The target is a putative restriction endonuclease domain-containing protein from Cyanophyceae.

Target sequence: MNTFTIAIPKITPEQFLEICQANQDLRLELTASGEVIIMPPTFPWTGQINSRLNAQLWNWNDRTNLGIVFDSSTGFTLPNSAVRSPDASWVSNERWNSLTETQKKSEFSPIAPDFVIELRSSSDAIKTLREKMQEYIDNGVRLAWLIDPQTKQVEIYRQNQQVEVLNSPDTVNGEDVLPGFVLNLNKIW

Starting minibinder: MRLVIITLIISGPDDPDDRSVSRFVLRDPTDEQAAEFVRATRALVDSLRALGFRVEMTVERRDVR

Modelled complex:
Amino acid sequence: MNTFTIAIPKITPEQFLEICQANQDLRLELTASGEVIIMPPTFPWTGQINSRLNAQLWNWNDRTNLGIVFDSSTGFTLPNSAVRSPDASWVSNERWNSLTETQKKSEFSPIAPDFVIELRSSSDAIKTLREKMQEYIDNGVRLAWLIDPQTKQVEIYRQNQQVEVLNSPDTVNGEDVLPGFVLNLNKIW
Amino acid sequence: MRLVIITLIISGPDDPDDRSVSRFVLRDPTDEQAAEFVRATRALVDSLRALGFRVEMTVERRDVR
């Protein structure tokens, strides 16, 4: 089942939240231009890879206590008004604690994560994912990884830098954004 | 091959001439997949109508070679 896009004229973030609340069985995102994206459920193969990625990020954060890790069911409102649900994400404690309780618990938090992972599934067009990765960086994400199990490639997105492509890497480093984090891909490829 | 095609024509509550057209094609679905696809889309359409959007939804089922 492919991703579907519905253009809705002049939809507001408040209207989008209401649509999501009324359709909790749907995986929805909102583009900056007001398009609603309906995403299919994750197939088990992609889901188990996502679990392995999230577990490693979670374990690093549990040891360091530097921020909060979020799974693929989480939506963030970006500065350009898009609402996106990365497959994995991390927000530093300082930035997370700057939000009100309502912003944390009752909204698609108005914050770009410091770090995101997008995991390419068979239903994802690579061009669309690359545009989404650039959108993250343009909206304040500091480090973003596009992980493609089909090609065994990792694309690394950083602010004001060209995309770096790693071919069949054993590991990927979280750099200064995730100090001491090293993602192990040996159990994924 | 069996196709299920949904076409949505949506306009905002304030401007009926500001319209969008979205077309979705589900290729070779099972009967259960097709029914869930139509149900989920109709639920979304109902949510849009509750917000004051005008939505025209058509569903076409087609067999191709």

All structures and outcomes described here are computed predictions, not experimental measurements.

## Variant 1: Gln33Glu

Gln33Glu is a predicted gain for binding. Neither side chain makes steady contact with the target from this position in the binder's helix, so the contacts do not explain the gain. The variant becomes the running best.

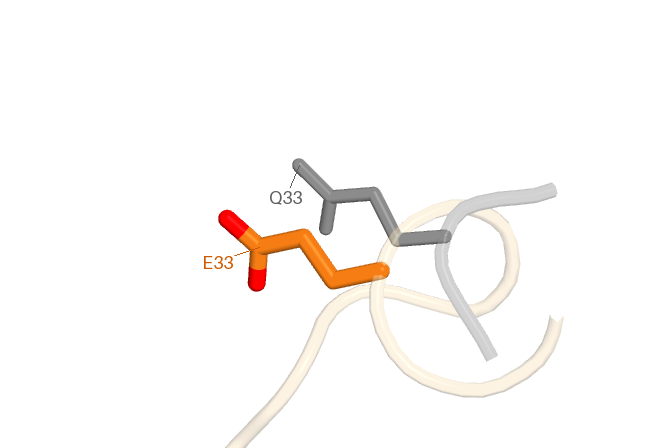
Gln33Glu, with the old side chain gray and the new one orange; target residues, otherwise blue, are too distant to appear. Only one of the repeated predictions is pictured each time, with dashes for its possible hydrogen bonds; the text goes by what most predictions agree on, which may be fewer bonds.

## Variant 2: Gly12Pro and Phe53Tyr

The model estimates that Gly12Pro and Phe53Tyr, both in loops, together boost binding. Proline rests against target Pro9, which glycine only grazed. Tyr53 keeps the packing on target Ile8, trades Gln15 for Pro9, and hydrogen-bonds to the backbone of Pro9 and Ile11, as its added hydroxyl allows. Binder Leu26 also gains contact with target Phe4. Either substitution could be responsible, and both carry forward.

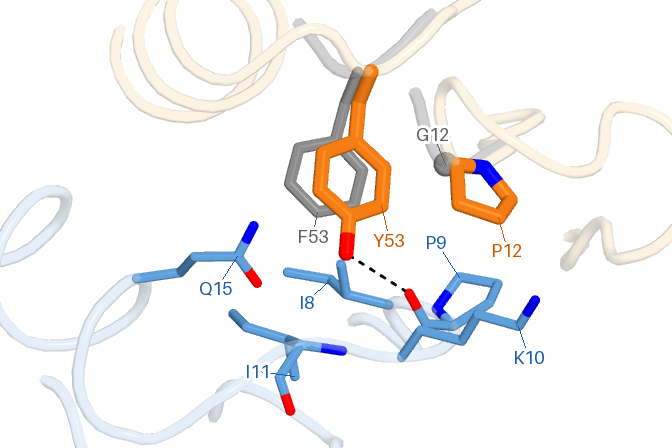
Gly12Pro and Phe53Tyr beside target Ile8, Pro9, Lys10, Ile11 and Gln15.

## Variant 3: Pro12Trp

With Pro12Trp, modelled binding appears greatly diminished. Tryptophan lies against target Lys10 instead of Pro9, binder Ile10 leaves target Ile8, and binder Tyr53 loses its hydrogen bond to target Ile11. Exchanging a rigid, compact residue for a bulky one probably disturbs the loop and its neighbours. Pro12 stays.

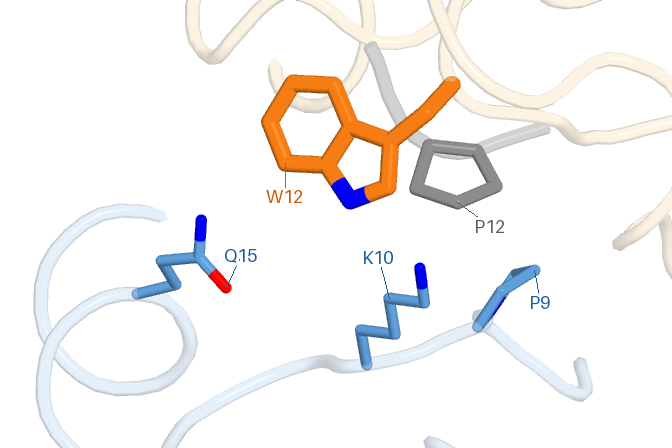
Pro12Trp near target Pro9, Lys10 and Gln15.

## Variant 4: Ser22Ile

When you put Ser22Ile into the binder's second strand, predicted affinity falls sharply. Serine hydrogen-bonds to the backbone of target Ala7. The variant cannot be placed reliably on the target, so its contacts are unknown, but a branched side chain with no hydroxyl may fit poorly against that backbone. Ser22 is kept.

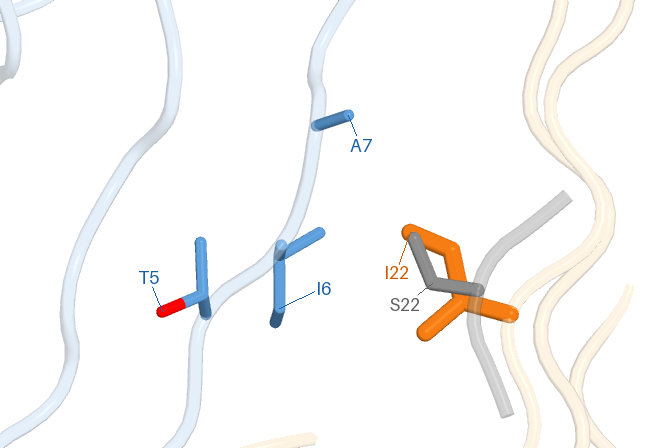
Ser22Ile alongside target Thr5, Ile6 and Ala7.

## Variant 5: Leu44Val

Leu44Val, in the helix, is a computed gain for binding. Leucine touches target Leu26, Leu28 and Ile38, whereas valine touches Ile6 and Ile38. Binder Ile10 also loses target Ile8, and binder Leu26 loses target Phe4. The smaller side chain may let the helix sit more comfortably, though the contacts offer no clear reason. This is the new running best.

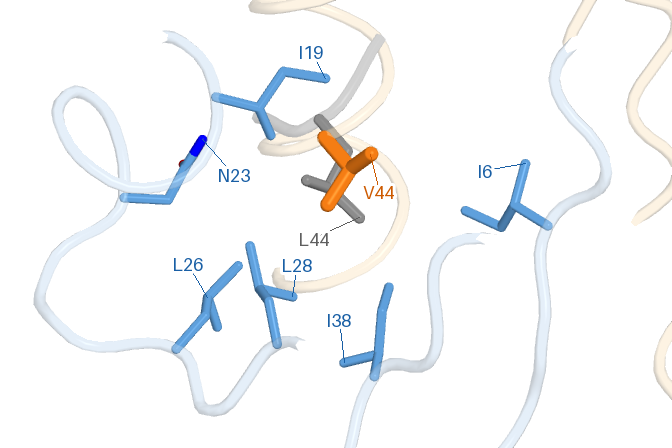
Leu44Val among target Ile6, Leu26, Leu28 and Ile38.

## Variant 6: Asp18Glu, Arg39His and Leu51Glu

The model estimates that Asp18Glu, Arg39His and Leu51Glu together greatly diminish binding. Loop position 18 keeps its salt bridge to target Lys10, but helix position 39 loses the one to target Asp25. Farther along the helix, Glu51 gives up leucine's packing on target Ile19 and brings a negative charge close to target Glu18. Repulsion is a plausible cause, although it is not tested alone. None of the three is kept.

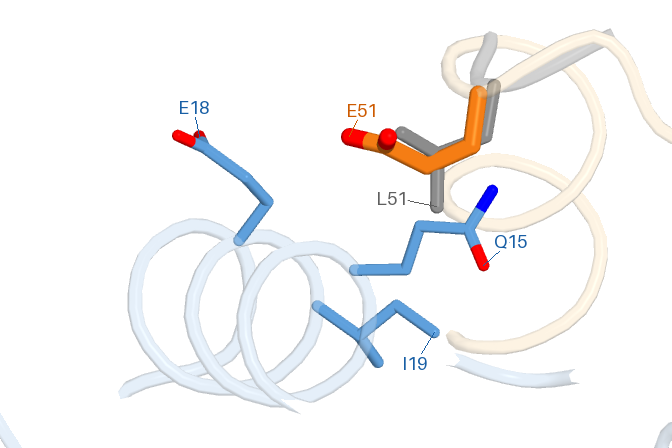
Leu51Glu facing target Gln15, Glu18 and Ile19.

## Variant 7: Asp18Asn, Phe24Lys and Ala40Met

In the presence of Asp18Asn, Phe24Lys and Ala40Met, predicted binding appears enhanced. Asn18 exchanges the salt bridge to target Lys10 for packing on Pro9. On the second strand, Lys24 keeps phenylalanine's contact with target Phe4, lets go of Thr5 and Ile6, and hydrogen-bonds to Asn2 and the Thr3 backbone. In the helix, Met40 nestles against target Leu26 and Ile38, plausibly filling hydrophobic space that alanine left open.

Binder Ile6, Leu8 and Ser22 also close in on target Phe4, while Val44 loses target Ile6 and Tyr53 stops packing on target Pro9. The credit cannot be divided, and all three substitutions enter the running best.

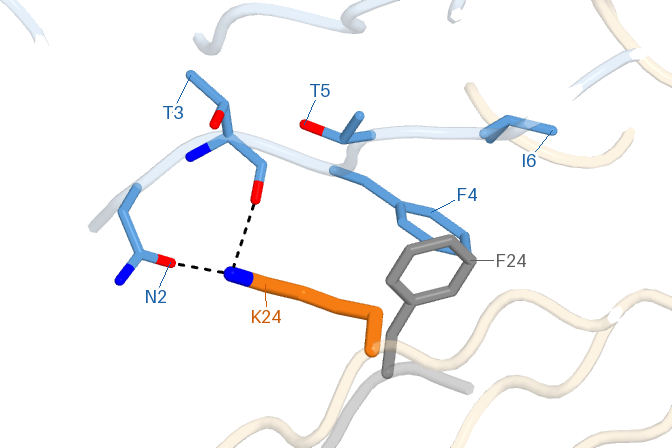
Phe24Lys along the target stretch from Asn2 to Ile6.

## Variant 8: Arg23Ile, Arg39His and Ser47His

When you put Arg23Ile, Arg39His and Ser47His into the binder, computed affinity falls. Strand position 23 only brushes target Phe4 with either residue. In the helix, His39 loses the salt bridge to target Asp25, and His47 adds packing on target Glu18 and Ala22 but drops serine's hydrogen bond to Asn23. The lost polar contacts may outweigh the new packing. The running best is unchanged.

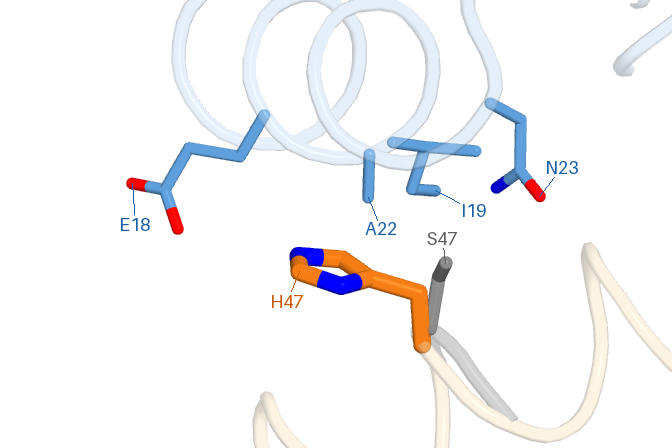
Ser47His next to target Glu18, Ile19, Ala22 and Asn23.

## Variant 9: Tyr53Asn

Tyr53Asn is a predicted loss for binding. The packing on target Ile8 and the backbone hydrogen bonds to Pro9 and Ile11 disappear, and binder Asn18, Ser22 and Lys24 lose contacts too. Asparagine can form hydrogen bonds but is probably too short to reach from this loop. Tyr53 stays.

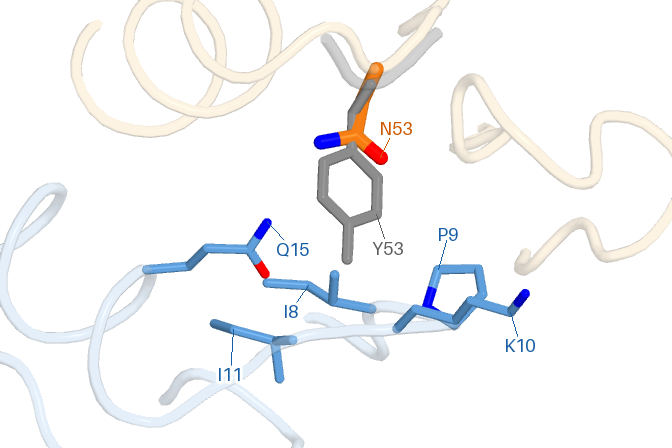
Tyr53Asn with target Ile8, Pro9 and Ile11.

## Variant 10: Glu33Asp and Tyr53Lys

By the model's estimate, Glu33Asp with Tyr53Lys diminishes binding. In the running best, Glu33 now touches target Met1, a contact the shorter aspartate lacks. Lys53 preserves the packing on target Ile8 and the hydrogen bond to Pro9 but misses Ile11, suggesting that it only partly replaces tyrosine. Either substitution may contribute, and both are dropped.

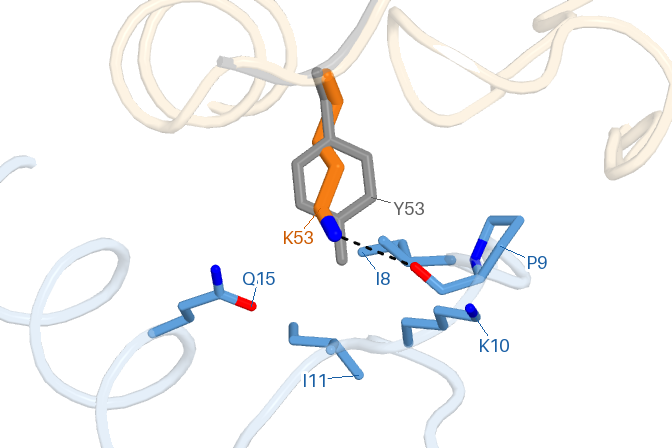
Tyr53Lys with target Ile8, Pro9 and Ile11.

## Variant 11: Leu48Trp

With Leu48Trp in the helix, modelled binding appears much weaker. Tryptophan retains leucine's contacts with target Ile8 and Ile19 and adds Ile6 and Val36. However, binder Tyr53 trades its hydrogen bond to target Ile11 for one to Gln15, and binder Lys24 loses its bond to target Asn2. The large ring probably crowds an already filled site, so Leu48 remains.

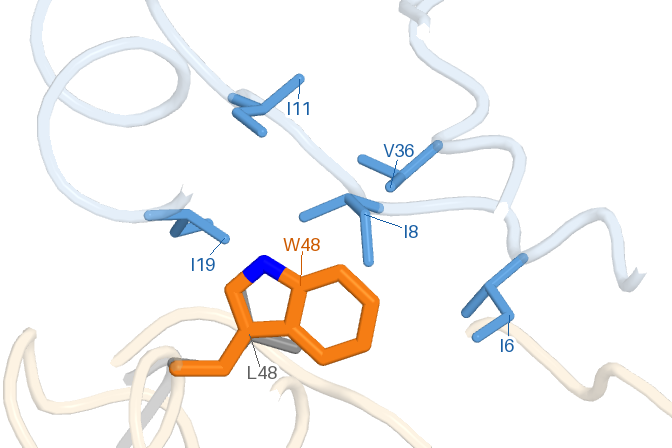
Leu48Trp amid target Ile6, Ile8, Ile11, Ile19 and Val36.

## Variant 12: Asp15Glu

When you put Asp15Glu into the binder, predicted affinity holds. Both acids form a salt bridge from this loop to target Lys10, which may explain the tie. Glutamate also packs against that lysine, while binder Pro12 ceases to. The running best keeps Asp15.

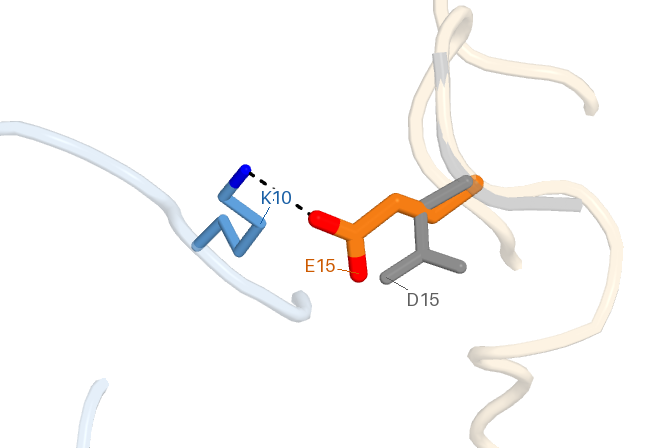
Asp15Glu beside target Lys10.

## Variant 13: Lys24Tyr, Arg39Ala and Ala43Ser

Together, Lys24Tyr, Arg39Ala and Ala43Ser are a computed loss for binding. Tyr24 still lies against target Asn2 and Phe4, but a hydrogen bond to the Asn2 backbone replaces lysine's bonds to Asn2 and Thr3. Ala39 cannot form the salt bridge to target Asp25, and binder Met40 slips off target Ile38. A new hydrogen bond from Ser43 to target Asn23 apparently fails to compensate. The variant is set aside.

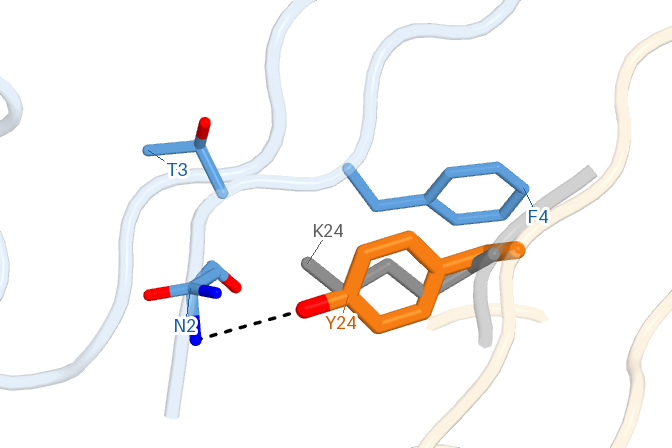
Lys24Tyr against target Asn2, Thr3 and Phe4.

## Variant 14: Ala43Ser

The model estimates that Ala43Ser alone leaves binding about the same. Alanine at this helix position scarcely reaches target Asn23 and Leu26, while serine hydrogen-bonds to Asn23, perhaps merely replacing a bond to water. The previous loss therefore more likely arises from position 24, 39 or both. Ala43 stays.

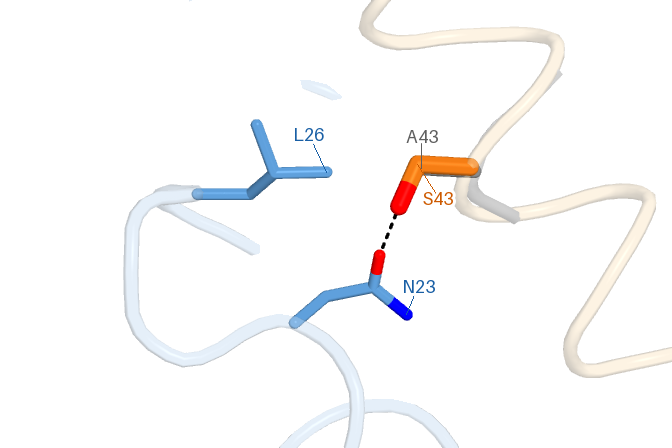
Ala43Ser near target Asn23 and Leu26.

## Variant 15: Glu36Leu and Phe37Trp

With Glu36Leu and Phe37Trp in the helix, predicted binding appears enhanced. Leu36 meets target Pro41, where glutamate had no lasting partner. Trp37 keeps phenylalanine's contact with target Phe4, leaves Met1, and spreads over Asn2, Thr3, Ile38 and Pro40. The pair's broader packing seems to outweigh losing the Lys24 hydrogen bond to target Asn2 and the Arg39 salt bridge to target Asp25. Both join the running best.

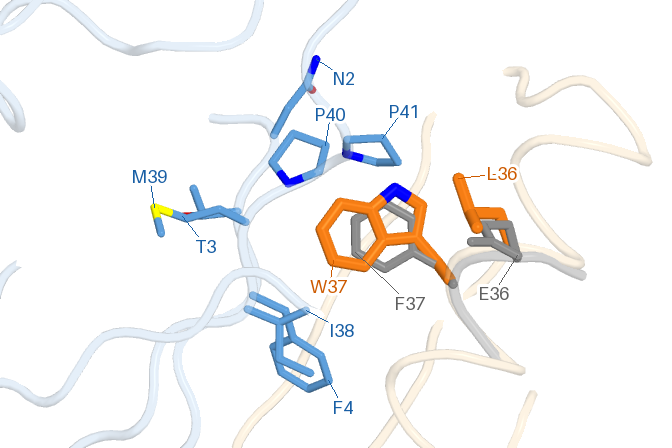
Glu36Leu and Phe37Trp with target Asn2 to Phe4 and Ile38 to Pro41.

## Variant 16: Arg19Gln and Arg23Ile

When you put Arg19Gln and Arg23Ile into the binder, computed affinity holds. Before and after, loop position 19 only skims target Pro9 and strand position 23 only skims target Phe4, which probably explains their tolerance. Binder Ile10 loses its packing on target Pro9 without evident cost. Neither substitution is adopted.

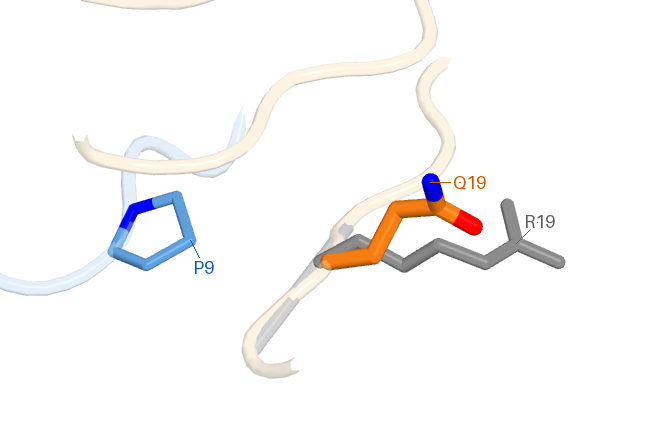
Arg19Gln near target Pro9.

## What this target wants

The best design overall is variant 15, which is predicted to bind far better than the start. It carries Gly12Pro, Asp18Asn, Phe24Lys, Gln33Glu, Glu36Leu, Phe37Trp, Ala40Met, Leu44Val and Phe53Tyr.

Final sequence: MRLVIITLIISPPDDPDNRSVSRKVLRDPTDEEAALWVRMTRAVVDSLRALGYRVEMTVERRDVR

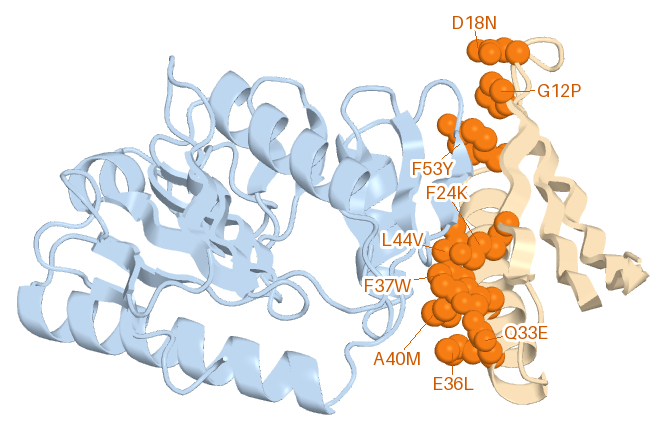
The final complex, with the target pale blue, the binder pale orange and the side chains that differ from the start as orange spheres.

Along the target's N-terminal stretch, the predictions favor hydrophobic packing combined with hydrogen bonds to the backbone. Binder Ile6 and Leu8 cover target Phe4, Ser20 and Ser22 bond to target Ala7, and Lys24 bonds to target Thr3. Around target Pro9, they favor a compact proline at binder position 12 and a tyrosine at 53, which offers both a ring and a far-reaching hydroxyl.

On the binder's helix, they favor nonpolar side chains sized to their sites: Leu36, Trp37 and Met40 over the patch around target Ile38, Pro40 and Pro41, a smaller valine at 44, and leucines at 48 and 51 against target Ile19. Nearby, binder Ser47 supplies a hydrogen bond to target Asn23.

The predictions argue most clearly against tryptophan at binder positions 12 and 48, isoleucine at 22 and asparagine at 53. A negative charge at 51, facing target Glu18, also looks worth avoiding, although that evidence comes only from a combined variant.